The target was a RidA family protein from Parvibaculaceae: MAREKDCRHFFGDTEKAIGFSQVVKAGNVLYVSGVLAVDENLQVVGEGDMTAQVAQVYANLGRILSANGASFQDVVKETVFATDLAALAGALAPRKAAFDADGAYVPASTMVQITGLFLPGAMIEVEMIAHLEG

The starting design was a 65-residue helical minibinder: GVKKILDFISTGNYTPEELEKYIKMAKAEIKRLKANKDLSEEEREELKNAKPALTFMKAVLKWMQ

The two are predicted to dock like this:
């Protein structure tokens, strides 16, 4: 059976115009593009508040995973990009809560500091790889 | 309208002058659509796309400066 790439969009035609897919499903693997602390209008929320942004990012990730037949239980890898690792280190409770709510193992994880994110005011971006049971 | 804005974004090639033009256009479209309480399905979709398009173009313009 030929492998297919199922590209899915959260912001509709605007994602397509920019040139990215929110999620790509290839076989039983979901590749989730980096998620920022944004609302449905791509407006950054919780500016200056790393805990609020972590909470928003993981809430967004939960919705994206769920819409694609997955949960945090299926996440095998995450990469966390933060503008301020000291702030992130004190703000990880919402991340733990998100994995705990799904009864999930913690994933393989990378957390690094960067100089900036694409949207002004964004302090954290998280990308994920999830494996569906199939 | 909003189609023109998305067509511009899809070019992947922007100048500050073009971004300023399309940002102004997007702001005007959002204002027009929000002023109408009885939006058609097509107009709701336009509004849904126009808001993130505006955010994207503003971010690009900021990083060019």
């Amino acid at each position: 059976m030929a492998r297919e790439k199922d590209c899915r969009h959260f912001f509709g035609d605007t994602e397509k115009a920019i040139g990215f897919s929110q999620v790509v499903k290839a076989g039983n693997v979901l590749y989730v593009s980096g998620v920022l602390a944004v609302d449905e209008n791509l407006q950054v929320v919780g500016e200056g508040d790393m805990t609020a942004q972590v909470a928003q990012v993981y809430a967004n990730l939960g919705r994206i995973l769920s819409a694609n037949g997955a949960s945090f239980q299926d996440v095998v890898k995450e990469t966390v990009f933060a503008t301020d690792l000291a702030a992130l280190a004190g703000a990880l409770a919402p991340r733990k809560a998100a994995f705990d709510a799904d009864g999930a193992y913690v994933p393989a994880s990378t957390m690094v500091q960067i100089t900036g994110l694409f949207l002004p005011g964004a302090m954290i971006e998280v990308e994920m790889i999830a494996h569906l049971e199939g | 309208g909003v189609k023109k804005i998305l067509d511009f974004i899809s070019t992947g090639n922007y100048t500050p002058e073009e971004l300023e033009k399309y940002i102004k256009m997007a702001k005007a479209e959002i204002k027009r659509l929000k002023a109408n309480k009885d939006l058609s399905e097509e107009e709701r979709e336009e509004l849904k796309n126009a808001k993130p398009a505006l955010t994207f173009m503003k971010a690009v313009l900021k990083w060019m400066q």

The site comprised a target helix bearing D13, T14, A17 and I18, the loop preceding it, and two more loops around L42 and F118. The binder laid L6, I9 and S10 of its first helix against the target helix, while its third helix ran across the site from D13 to P120. All structures and changes in binding described here were computed rather than measured.

E45Y/K48L, applied to the starting design, yielded a binder predicted to be tighter. Both positions lay on the third helix. E45 had placed a negative charge beside the target's D13, whereas tyrosine packed against that aspartate and hydrogen-bonded to it. K48 had lacked a steady partner, but leucine reached the target's F11. Relief of repulsion and the added nonpolar contact were both plausible contributors, and the pair was carried forward as the working design.

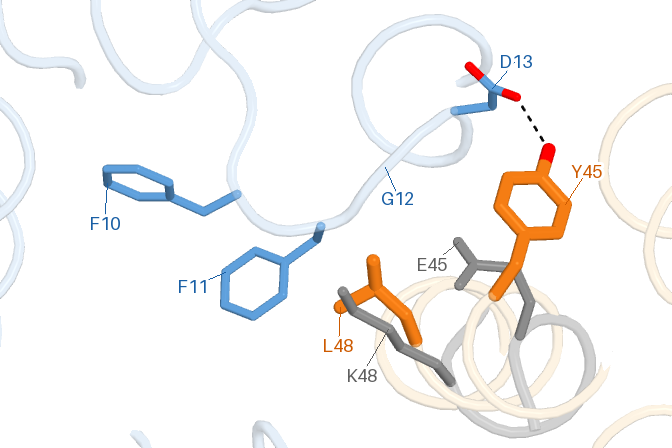
E45Y/K48L beside target F11, G12 and D13, with old side chains in gray, new ones in orange and target residues in blue. Dashes in these pictures mark polar contacts in a single prediction; the discussion ignores those that don't recur across predictions.

Under L6Y/N49S, the modelled interaction was strongly disfavoured. The binder's L6 had rested on target D13, T14 and A17, and tyrosine kept only D13. On the third helix, N49 had hydrogen-bonded to the backbone of D13 and T14 and to the T14 side chain. Serine, probably too short, retained only the bond made by its own backbone. Either loss could have been costly.

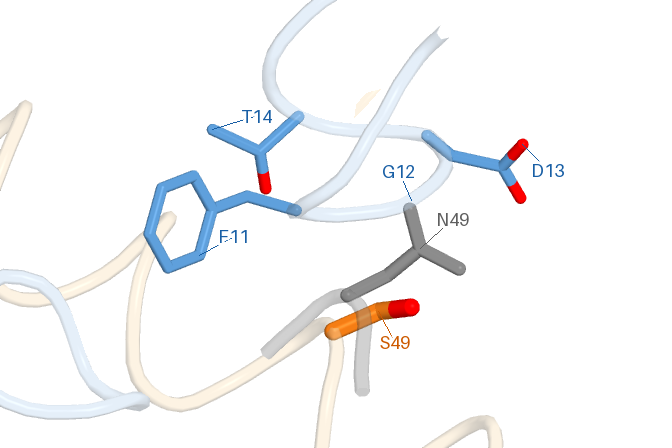
N49S with target residues F11 through T14.

I9T/K34R, placed in the working design, shifted predicted binding sharply for the worse. Threonine still touched target A17 and I18, and R34 on the second helix gained a hydrogen bond to target N41, but the binder's L6 lost contact with D13. A smaller, more polar residue at position 9 may have covered the nonpolar patch poorly, although its effect was not isolated.

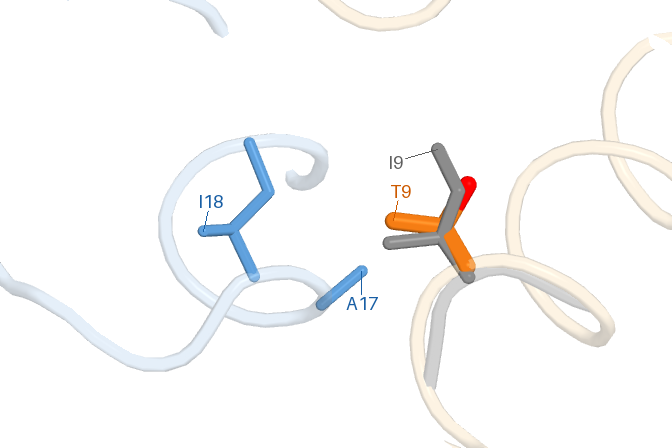
I9T opposite target A17 and I18.

The S10R/A53G variant, modelled with the target, appeared to bind more weakly. The contacts did not explain this: position 10 still met target A17, and position 53 still only grazed target T14. Glycine might have destabilized the third helix, or arginine might have fitted its surroundings badly.

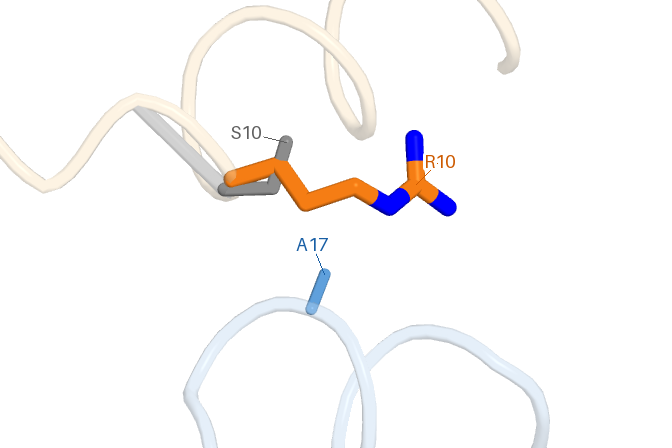
S10R next to target A17.

T55A was expected to leave affinity essentially intact. This third-helix threonine had hydrogen-bonded to target Q43 and the L42 backbone while lying against L42 and L119. Alanine only brushed the two leucines, so those interactions seemed to contribute little overall, perhaps because water served the polar groups equally well. The working design kept threonine.

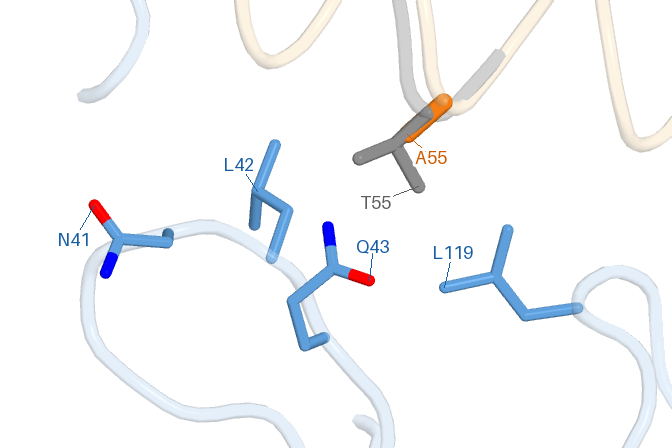
T55A among target N41, L42, Q43 and L119.

For K51R, the computed effect was negligible. Lysine had touched and hydrogen-bonded to target N41, whereas arginine made only glancing contact with that loop. This bond also appeared dispensable, and the substitution was not retained.

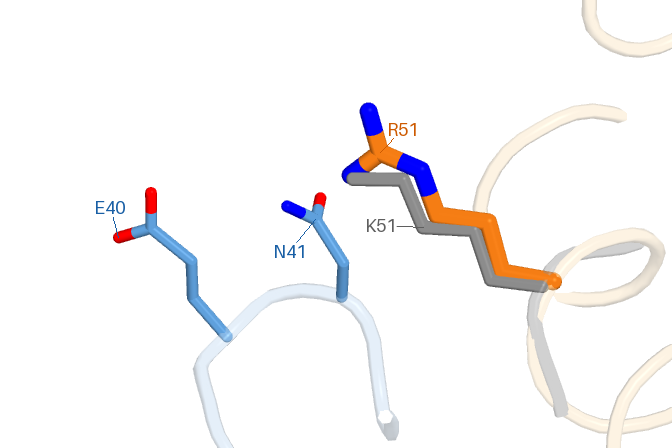
K51R near target E40 and N41.

S10V/V60F yielded a binder predicted to be looser. Valine kept the contact with target A17, and phenylalanine on the third helix kept the one with target F118, leaving no obvious cause. Neither larger side chain found a new partner, and crowding was one possibility.

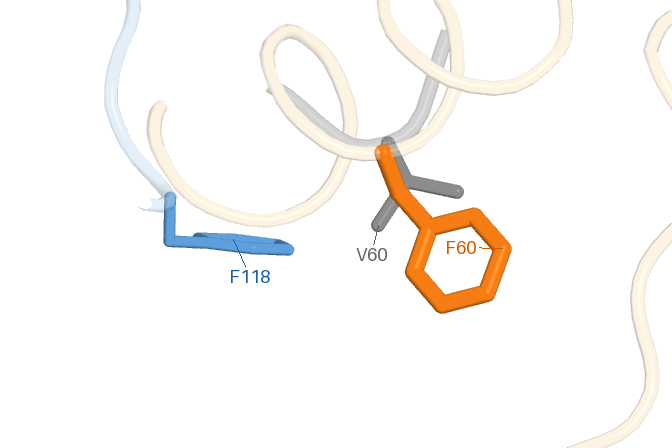
V60F alongside target F118.

With L48A/F56L, predicted binding was heavily disfavoured, and the binder could no longer be placed reliably on the target. L48 had covered target F11, and F56 had bridged target I18 and F118. Trimming both probably removed too much hydrophobic surface, but without a trustworthy structure the new contacts were unknown.

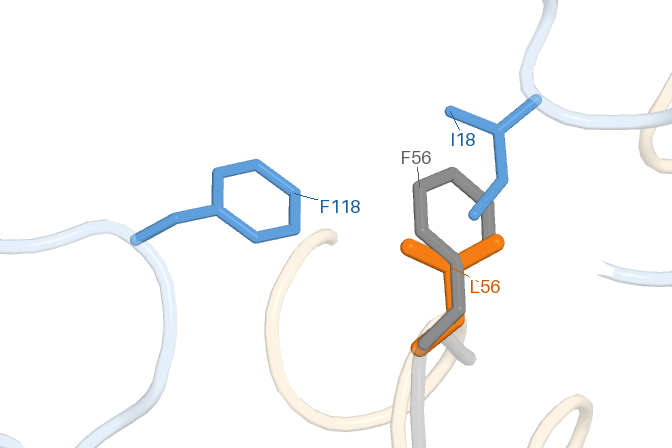
F56L with target I18 and F118.

V60I/K62F left computed binding about where it was. Near the end of the third helix, isoleucine still met target F118 and phenylalanine took over the contact with target P120, which the binder's W63 no longer touched. The substitutions could each have been neutral or could have offset one another, and neither was kept.

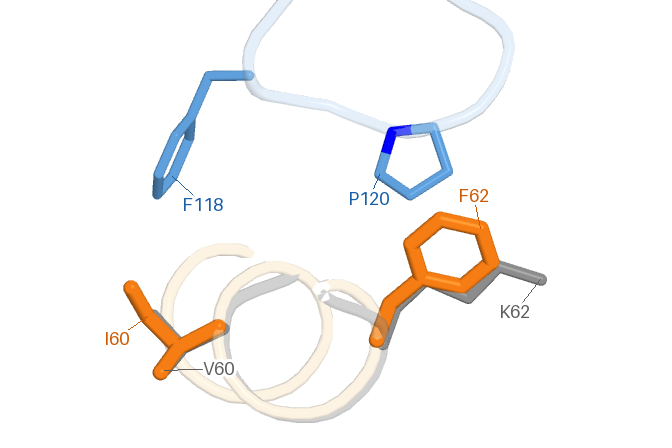
V60I/K62F beside target F118 and P120.

The modelled P52N/F56Y variant looked like a weaker binder. P52 had nestled against target F11, T14 and L42; asparagine kept the latter two and exchanged the F11 packing for a hydrogen bond to its backbone. Y56 still spanned target I18 and F118. The binder's Y45 and N49 picked up contacts, while W63 lost target P120. Placing a hydroxyl in the nonpolar surroundings of position 56 may have outweighed the gains, though the asparagine could also have been responsible.

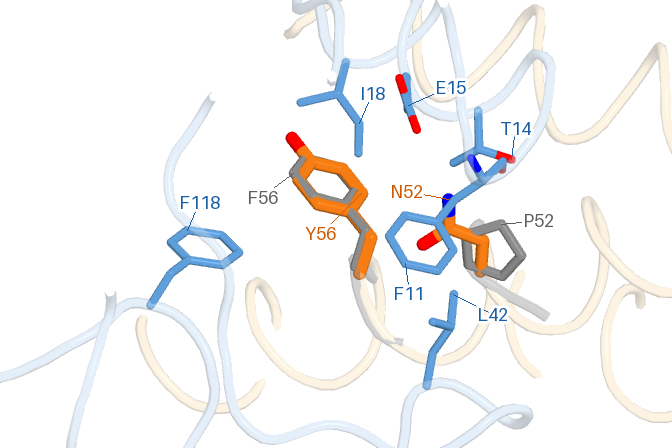
P52N/F56Y amid target F11, T14, I18, L42 and F118.

L6A/L48V was expected to lower affinity greatly. Of the three target helix residues that L6 had covered, alanine came only marginally within reach of A17, and V48 fell short of target F11. The binder's N49 and K51 also each lost a hydrogen bond. Shortening the two leucines together seemed to unsettle more than their immediate contacts.

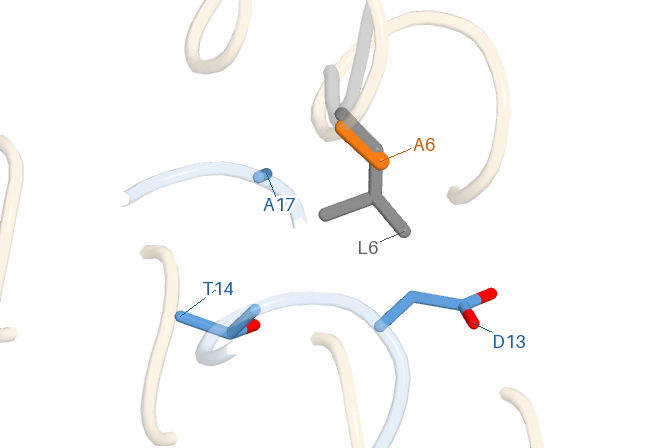
L6A facing target D13, T14 and A17.

The prediction for K34L was little change in binding. Neither lysine nor leucine engaged the target consistently from this second-helix position, and lysine stayed.

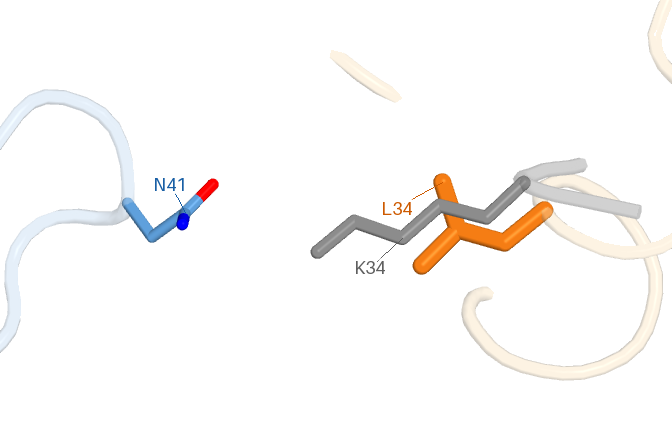
K34L and target N41.

N49Y alone gave a much looser binder in the prediction. Tyrosine lay against target F11, G12 and D13, but gave up all the side-chain hydrogen bonds that asparagine had made to D13 and T14. The binder's K51, P52 and W63 each lost an interaction as well. Added packing apparently could not replace this polar network, which serine had also failed to maintain.

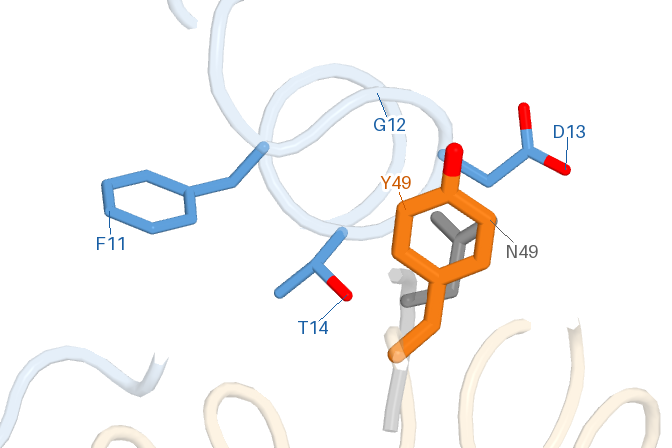
N49Y beside target F11, G12, D13 and T14.

Under F56H/W63Y, the computed interaction was disfavoured. Histidine remained against target I18 and F118. At the end of the third helix, Y63 preserved tryptophan's packing and backbone hydrogen bond at F118, added a bond to the target's L117 backbone and lost P120. A more polar ring at 56 or a smaller one at 63 could have buried this hydrophobic patch less effectively.

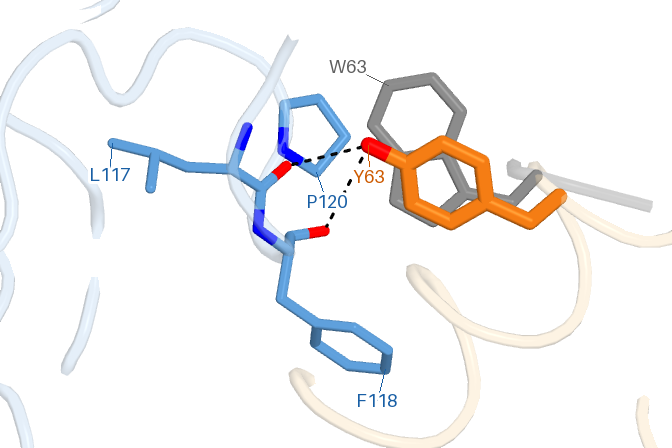
W63Y with target L117, F118 and P120.

K62Y, introduced on its own, shifted predicted binding favourably and joined the working design. Tyrosine touched target P120 as lysine had, while the binder's W63 relinquished that contact. Aromatic rings often stack well on proline, which may have explained the gain. Phenylalanine had brought no benefit here alongside V60I, however, so either the hydroxyl mattered or V60I had masked an improvement.

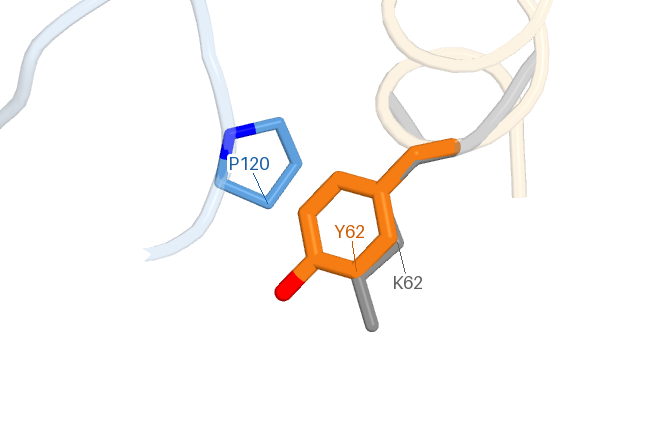
K62Y next to target P120.

The Y62D variant, modelled from this new working design, appeared to bind less well. Aspartate still touched target P120, but the binder's N49 lost its packing against target G12, and K51 its packing against target N41. A short, charged side chain was presumably a poorer partner for proline than the broad tyrosine ring.

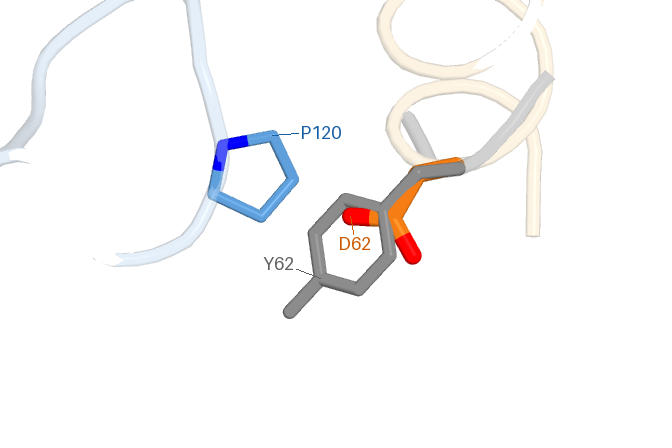
Y62D next to target P120.

N49E/P52R was expected to raise affinity, and both substitutions were kept. Unlike serine and tyrosine, glutamate preserved the hydrogen bonds to target D13 and T14, despite bringing a like charge near D13. Arginine retained proline's three packing partners, added target N41 and hydrogen-bonded to the backbones of target F11 and E40, linking two loops. The binder's L48 moved from F11 to E40, Y45 gained a bond to the D13 backbone, and K51 lost its bond to N41. The arginine bridge was an attractive explanation, but neither substitution was tested alone.

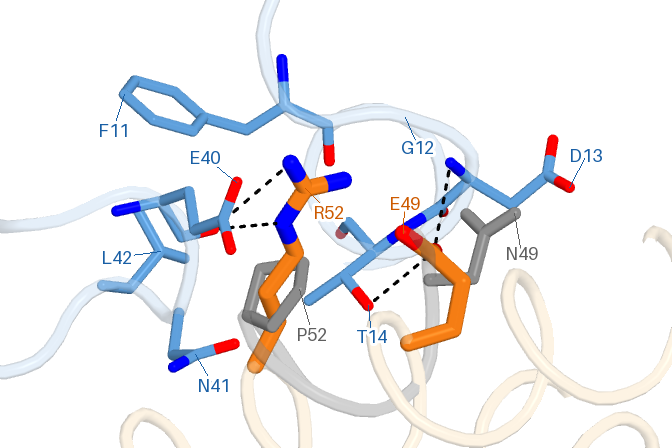
N49E/P52R with target F11 through T14 and E40 through L42.

The best design, predicted to bind far better than the start, carried E45Y/K48L/N49E/P52R/K62Y: GVKKILDFISTGNYTPEELEKYIKMAKAEIKRLKANKDLSEEERYELLEAKRALTFMKAVLYWMQ

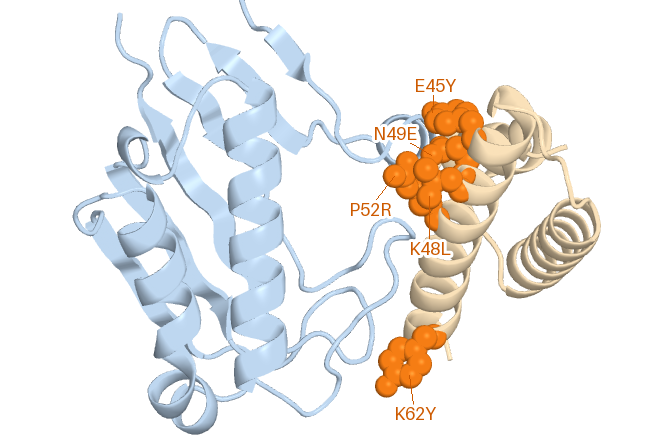
The final complex, with the target in pale blue, the binder in pale orange and side chains that differ from the start as orange spheres.

Taken together, the predictions favoured a hydrophobic binder face anchored by hydrogen bonds to the target backbone. That face had L6 and I9 on the target helix, leucine at 48, F56 between target I18 and F118, and V60 and W63 against F118, although the evidence for these came from paired substitutions. Binder position 49 appeared to need a hydrogen-bond acceptor, asparagine or glutamate, that could reach the backbone of target D13 and T14. Glutamate did well there in company with an arginine at 52 spanning two target loops. Tyrosine suited position 45 beside target D13 and position 62 against target P120, while positions 34, 51 and 55 tolerated the single substitutions tried. The changes to avoid were those that shrank the hydrophobic contacts or made them more polar, added bulk at 10 and 60 together, put aspartate against P120, or traded the hydrogen bonds at 49 for packing.